User: Which surface does this minibinder cover on its target, a protein from a Mycobacteriaceae toxin-antitoxin system?

Target: MPAHAKGERKAYTVRPPIEAVPLLEEKFAQSGVSSMAQYMADLLAIHAGRPDLVRELGKVDKEVLPLAM

Starting binder: MKGEIDFEFDGEMRTLTLSMEKNSFKVTGANDKERNALKDEGVKFIQKGNALIIPLSEEIKFAEALGIPPFMVIMLLVILDVAQNAS

Predicted complex (target, then binder):
Amino acid sequence: MPAHAKGERKAYTVRPPIEAVPLLEEKFAQSGVSSMAQYMADLLAIHAGRPDLVRELGKVDKEVLPLAM
Amino acid sequence: MKGEIDFEFDGEMRTLTLSMEKNSFKVTGANDKERNALKDEGVKFIQKGNALIIPLSEEIKFAEALGIPPFMVIMLLVILDVAQNAS
């Protein structure tokens, strides 16, 4: 009897607060990481206790060395 | 700063509100069935009024106890953490 075979649909939604978007974008811009996707991946690696998996965050030498500011 | 998760629990569509604290996250909107599920699965929390204060170390167990994909809880908490520490 396939009463619930494949007819039930589960929906999961995550709604970050909209005001978080510009704050996240500002942190990404300050980070020196090459893309938002890479930035989020590096943050997740740190959160997971795996800083060894970080590719760019904190590894981009952003100490002010360029003369063209 | 607060985010929301919609999920199905015990045949109902549910919404919980999460916010980040230093080493914990705060959950509001939980009903008795959800609180009992957390207790039954051994999730550590403190009830403070209508909120649950849950250690960050429990984030995966919390998600699994309620049938929420852990990645969704983790992503929301990371976004909240970054946004709250902006400036």

Reply: It covers the target's strand from Thr13 to Arg15, the flanking Tyr12, Pro16 and Pro17, and a helical surface that includes Ala20, Leu23, Lys27, Leu43 and His47. The structures, and whether a mutation strengthens, weakens or preserves binding, are computed rather than measured.

User: The binder's Met1 rests against target Pro17 and Ala20. Does mutating methionine 1 to glutamine hurt or help binding?

Reply: It is predicted to hurt, so methionine stays. The variant cannot be placed reliably, perhaps because a polar amide suits this nonpolar patch poorly.

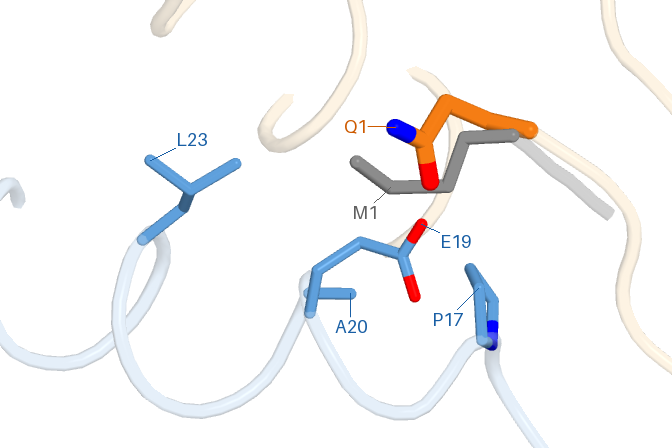
Methionine 1 to glutamine near target Pro17, Glu19, Ala20 and Leu23, with the old side chain gray, the new one orange and target residues blue. Each close-up shows one of several predicted models, with close polar atoms joined by dashes; the text goes by what most predictions agree on, which may be fewer bonds.

User: In the binder's third helix, Ile74 lies against target His47, while Leu77 has no steady contact. Is binding impaired by isoleucine 74 to glycine with leucine 77 to isoleucine?

Reply: Not at all; predicted binding is enhanced, making this the best design so far. Both new residues graze target His47, and Gly74 also grazes Leu44. Less bulk may let the helix settle differently, but neither mutation can be credited alone.

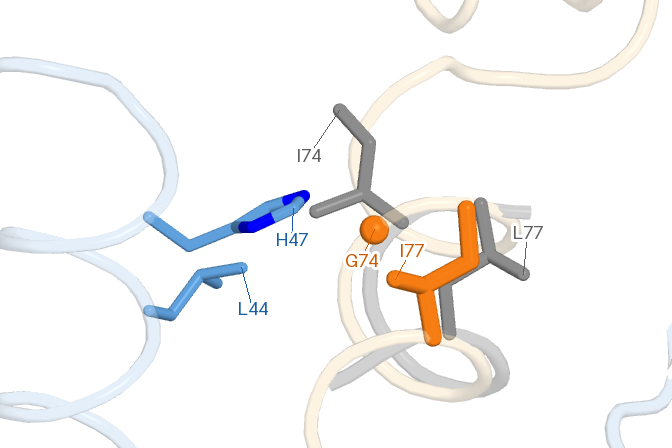
Isoleucine 74 to glycine and leucine 77 to isoleucine, with target Leu44 and His47.

User: Binder Lys2, in a loop, only brushes target Pro17. After lysine 2 to proline, does the binder attach better?

Reply: No, it is modelled to attach about as before, so lysine stays. Proline makes the same faint contact, suggesting this side chain contributes little.

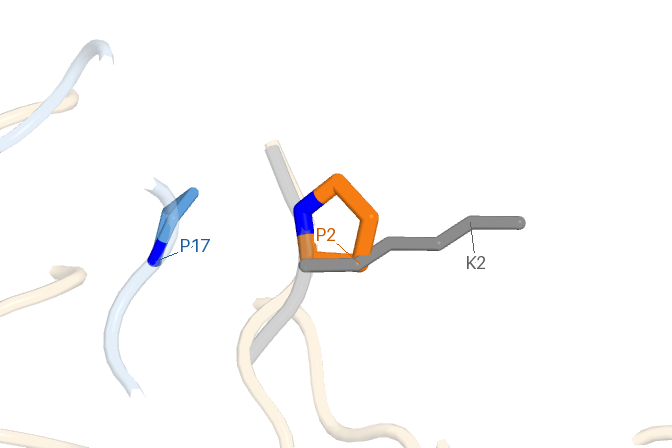
Lysine 2 to proline beside target Pro17.

User: In the third helix, Met72 covers target Tyr12, Thr13 and Val14, and Ala83 meets target Ala20 and Leu23. Does methionine 72 to leucine with alanine 83 to leucine help or hurt?

Reply: The pair hurts predicted binding and is dropped. No dependable bound arrangement emerges; a branched leucine might fit poorly at either site.

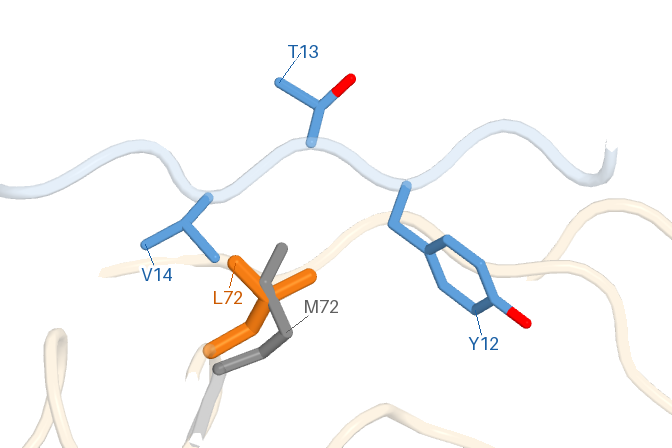
Methionine 72 to leucine with target Tyr12, Thr13 and Val14.

User: Asn85, near that helix's end, just reaches target Lys27. Does asparagine 85 to glutamate impair binding?

Reply: No, computed binding improves, and the mutation is kept. Glu85 lies against target Lys27, and binder Val82 regains a contact with target Leu43. The longer, negative side chain plausibly suits the lysine, although no salt bridge appears.

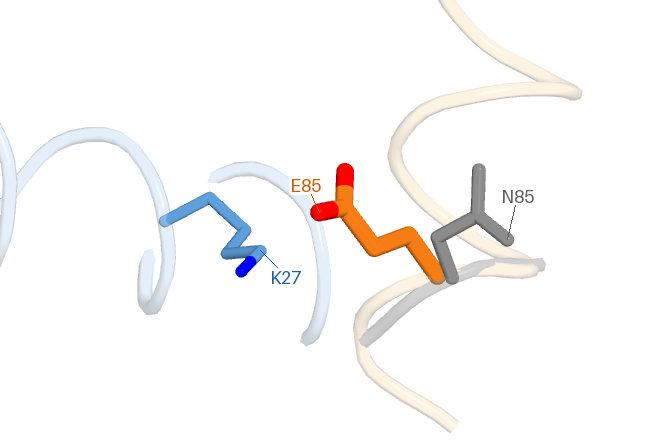
Asparagine 85 to glutamate beside target Lys27.

User: Binder Ala83 still sits against target Ala20 and Leu23. Is attachment better after alanine 83 to leucine alone?

Reply: No, the variant is predicted to attach far less well, so alanine stays. Its placement becomes uncertain, probably because a space suited to a methyl group cannot take leucine.

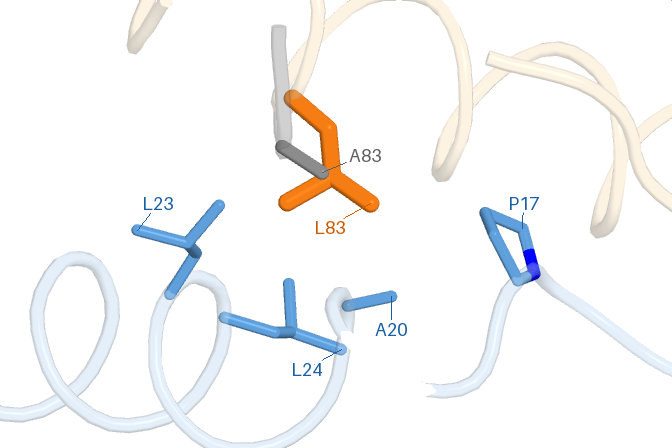
Alanine 83 to leucine among target Pro17, Ala20, Leu23 and Leu24.

User: Thr15, on the binder's second strand, skims target Arg15. Say whether threonine 15 to tryptophan hurts or helps.

Reply: It hurts modelled binding and is discarded. The large ring gains no closer contact, and binder Glu85 loses its packing against target Lys27. The local contacts do not explain that distant change.

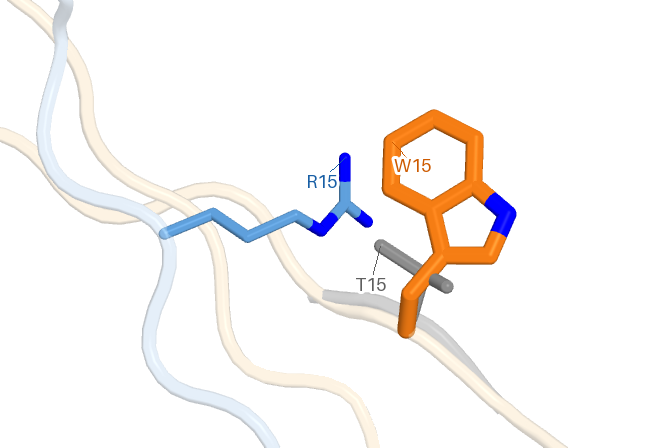
Threonine 15 to tryptophan near target Arg15.

User: Ala86, in the third helix, nestles against target Leu23 and Lys27. Is binding impaired by alanine 86 to glycine?

Reply: Yes, in the prediction, so alanine remains. Glycine hardly reaches target Lys27, and binder Glu85 stops packing there too. Removing the methyl group probably costs both nonpolar contact and helix stability.

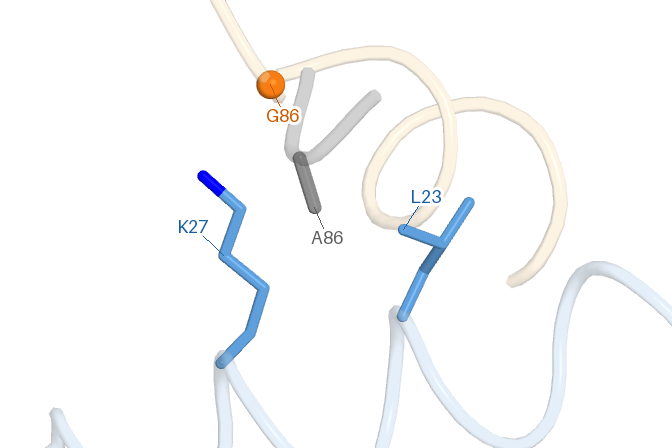
Alanine 86 to glycine with target Leu23 and Lys27.

User: The next variant combines lysine 2 to leucine, aspartate 6 to arginine and glycine 67 to alanine. Lys2 brushes target Pro17, and Gly67 makes a backbone hydrogen bond to target Tyr12. Asp6, on the first strand, pairs backbones and packs with target Thr13 and forms a salt bridge with Arg15. Does it attach better?

Reply: No, it is expected to attach less well and is dropped. Leu2 still brushes Pro17, Ala67 loses the hydrogen bond, and Arg6 keeps only the backbone pairing. Repulsion from target Arg15 is a plausible cause, though not an isolated one.

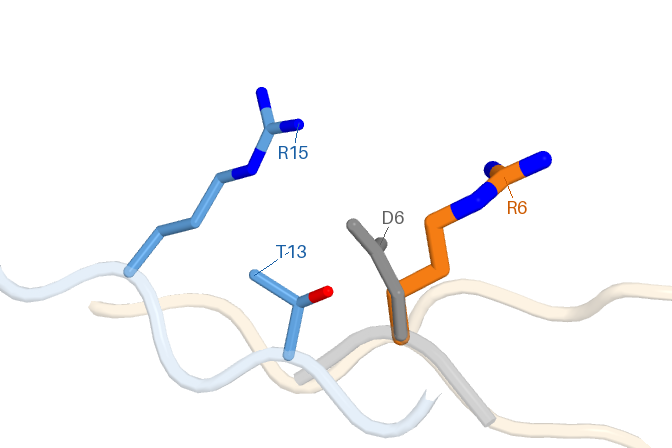
Aspartate 6 to arginine with target Thr13 and Arg15.

User: Glu8, on the same binder strand, lightly touches target Arg9 and Lys10. Does glutamate 8 to proline hurt or help?

Reply: It helps predicted binding and joins the best design so far. Proline fits against target Lys10 and Tyr12, although binder Gly67 loses its hydrogen bond to that tyrosine. The rigid ring may add nonpolar contact while steadying the backbone.

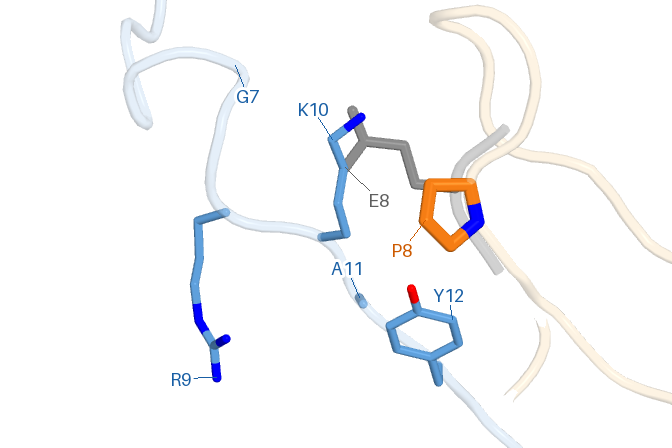
Glutamate 8 to proline near target Arg9, Lys10, Ala11 and Tyr12.

User: Binder Gly3 skims target Arg15, Pro16 and Pro17, and binder Leu80 leans on that same Pro17. Does glycine 3 to tryptophan with leucine 80 to valine impair binding?

Reply: Yes, modelled binding is severely impaired, and neither is kept. No reliable complex emerges. Tryptophan may crowd the strand's start, or valine may fall short of the proline.

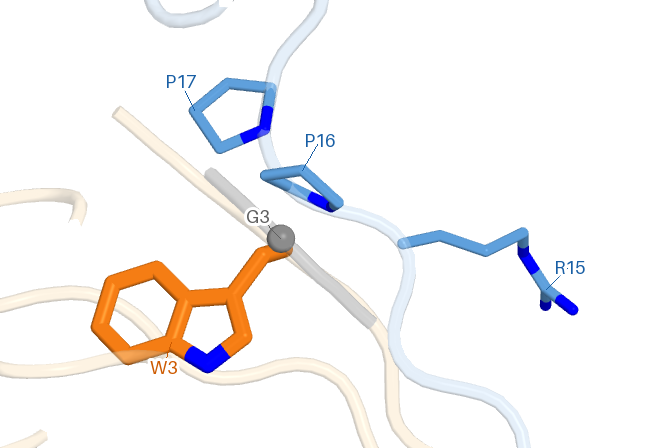
Glycine 3 to tryptophan with target Arg15, Pro16 and Pro17.

User: Glu59, in the binder's second helix, presses against target His47 and hydrogen bonds to it. Does the binder attach better after glutamate 59 to serine?

Reply: Yes, it is predicted to, and serine is carried forward. The hydrogen bond survives without the packing, and binder Val78 gains contact with target Leu44. A compact polar group may satisfy the histidine while letting the neighboring helix settle.

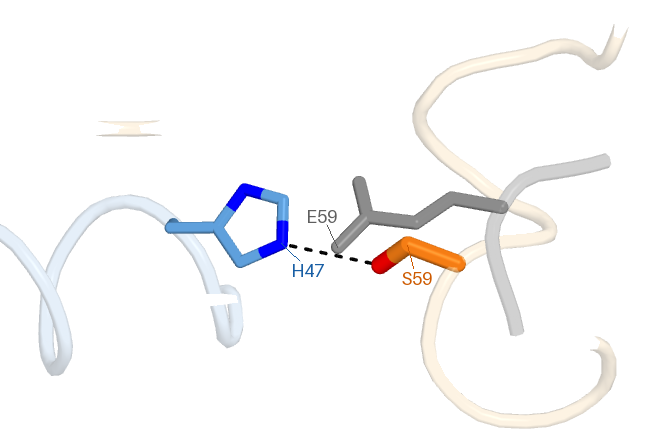
Glutamate 59 to serine beside target His47.

User: Gly67, in a binder loop, now only grazes target Tyr12. Does glycine 67 to arginine help or hurt?

Reply: Neither, by the computation, so glycine stays. Arginine touches the tyrosine just as lightly, and its side chain probably points into solvent.

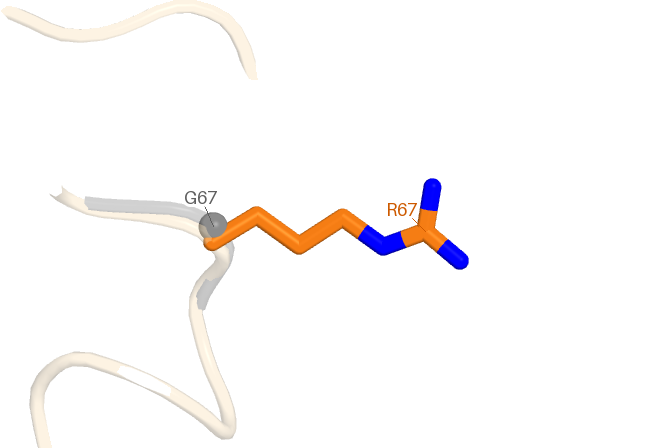
Glycine 67 to arginine, with no target residue close enough to draw.

User: Returning to binder Ala86, against target Leu23 and Lys27, is binding impaired by alanine 86 to arginine?

Reply: Yes, it is expected to weaken, and alanine stays again. Arginine makes only glancing contacts with target Leu23, Glu26 and Lys27. Together with the glycine variant, this suggests a small nonpolar side chain fits best.

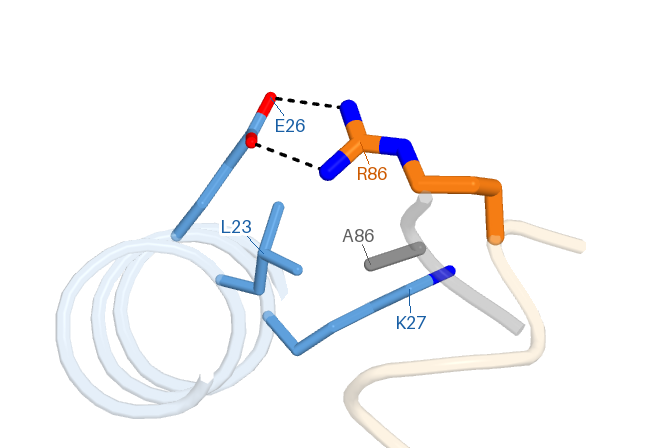
Alanine 86 to arginine with target Leu23, Glu26 and Lys27.

User: Binder Glu4 meets target Arg15 through backbone pairing, packing and a salt bridge. Ser59 hydrogen bonds to target His47, and Phe71 brushes target Leu44. Is attachment better with glutamate 4 to isoleucine, serine 59 to threonine and phenylalanine 71 to isoleucine?

Reply: No, predicted attachment is poorer, and the variant is set aside. Ile4 loses only the salt bridge, Thr59 has no steady contact, and Ile71 still just brushes Leu44. Either lost polar interaction could be responsible.

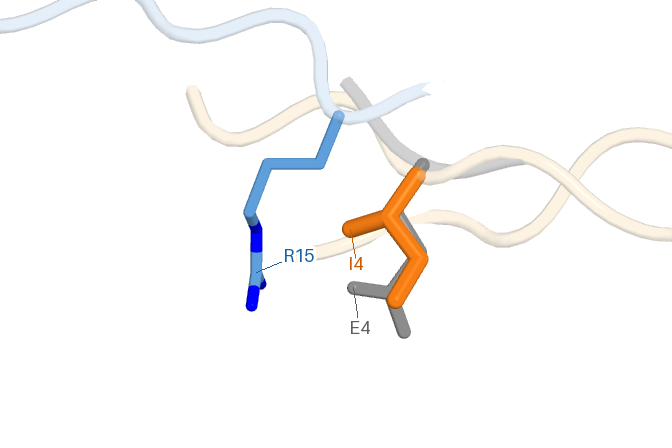
Glutamate 4 to isoleucine beside target Arg15.

User: Binder Ile54, in a strand, and Asp81, in the third helix, lack steady target contacts, while Phe71 grazes target Leu44. Do isoleucine 54 to alanine, phenylalanine 71 to leucine and aspartate 81 to arginine together hurt or help?

Reply: They help computed binding, and all three enter the best design so far. Leu71 settles against target Leu44, Arg81 just reaches target His47, and Ala54 stays out of contact. Nonpolar packing between the leucines is a plausible reason, but the effects cannot be separated.

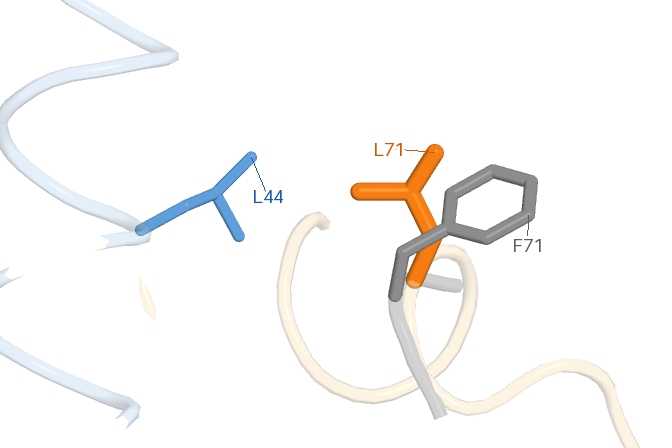
Phenylalanine 71 to leucine beside target Leu44.

User: Binder Glu4 retains its contacts with target Arg15. Does glutamate 4 to isoleucine alone impair binding?

Reply: No, predicted binding is preserved, though with no gain glutamate stays. Isoleucine keeps the backbone pairing and packing, so the salt bridge seems dispensable. That points to Thr59 or Ile71 in the earlier variant, although the surrounding design has since changed.

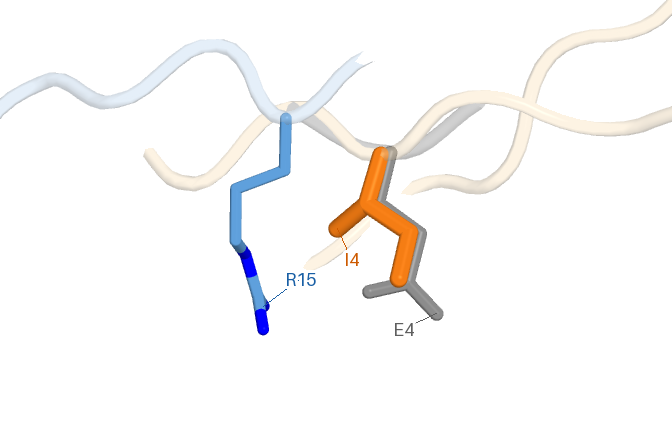
Glutamate 4 to isoleucine with target Arg15.

User: Binder Gly3 skims target Arg15 through Pro17, and Pro69, in a binder loop, rests on target Tyr12. Does the binder attach better after glycine 3 to arginine with proline 69 to valine?

Reply: No, it is modelled to attach far less well, and both are dropped. Its position on the target becomes unreliable. Bulk at position 3 is again a suspect, but losing proline could also reshape the loop.

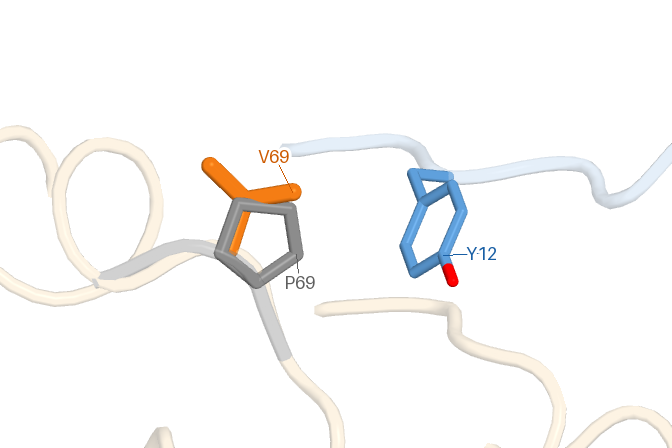
Proline 69 to valine near target Tyr12, with the variant laid onto the earlier design's pose.

User: In the third helix, Leu76 contacts target Val14 and Pro16, and Ala83 contacts target Ala20 and Leu23. Does leucine 76 to tyrosine with alanine 83 to phenylalanine hurt or help?

Reply: It hurts predicted binding greatly and is discarded. No trustworthy placement emerges. The aromatic rings probably overfill this helix face, consistent with leucine at position 83, though tyrosine's share is unknown.

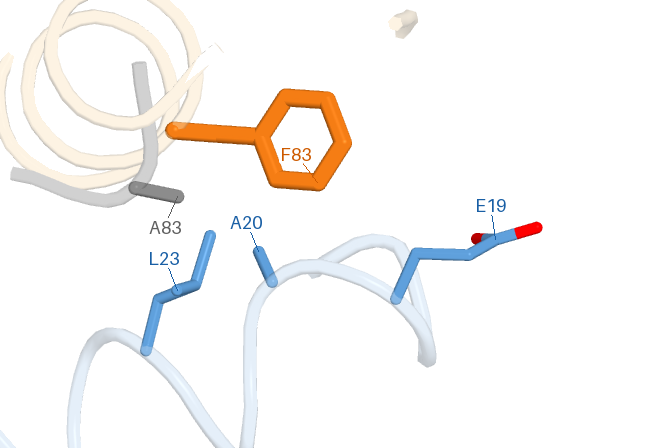
Alanine 83 to phenylalanine with target Glu19, Ala20 and Leu23.

User: Which design is best overall?

Reply: It carries Pro8, Ala54, Ser59, Leu71, Gly74, Ile77, Arg81 and Glu85. It is predicted to bind far better than the start, with a confidently modelled interface.

Final binder: MKGEIDFPFDGEMRTLTLSMEKNSFKVTGANDKERNALKDEGVKFIQKGNALIAPLSESIKFAEALGIPPLMVGMLIVILRVAQEAS

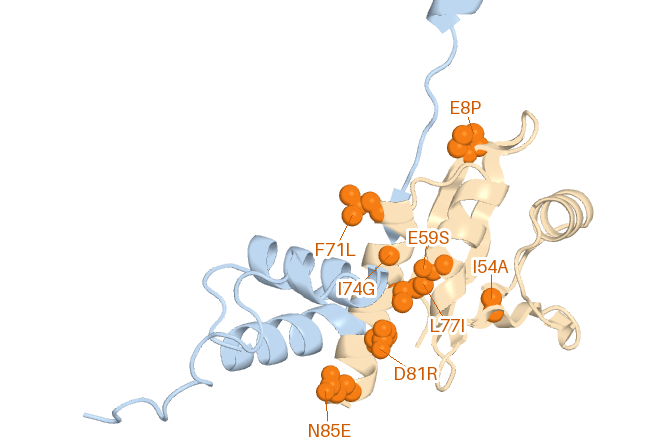
The final complex, with the target pale blue, the binder pale orange and side chains that differ from the start as orange spheres.

User: What does this target want from a binder?

Reply: The predictions favor a strand whose positions 4 and 6 pair backbones with target Arg15 and Thr13. Position 4 accepts glutamate or isoleucine, while aspartate is the safer choice at 6. Nonpolar binder residues Phe7, Pro8, Pro69 and Met72 gather around target Tyr12, and Met1 covers target Pro17 and Ala20.

They also favor an aliphatic helix face. Binder Leu76, Ile79 and Leu80 cover target Val14, Pro16 and Pro17, while binder Leu71, Met75, Val78 and Val82 meet the patch formed by target Leu24, Leu43 and Leu44. Alanine suits positions 83 and 86, serine at 59 offers target His47 a hydrogen bond, and glutamate is favored at 85, although its packing against target Lys27 does not persist in the final model.

They disfavor bulk at 83, glycine or arginine at 86, and glutamine at 1. Large residues at 3 and arginine at 6 also look risky, though that evidence comes only from combined mutations.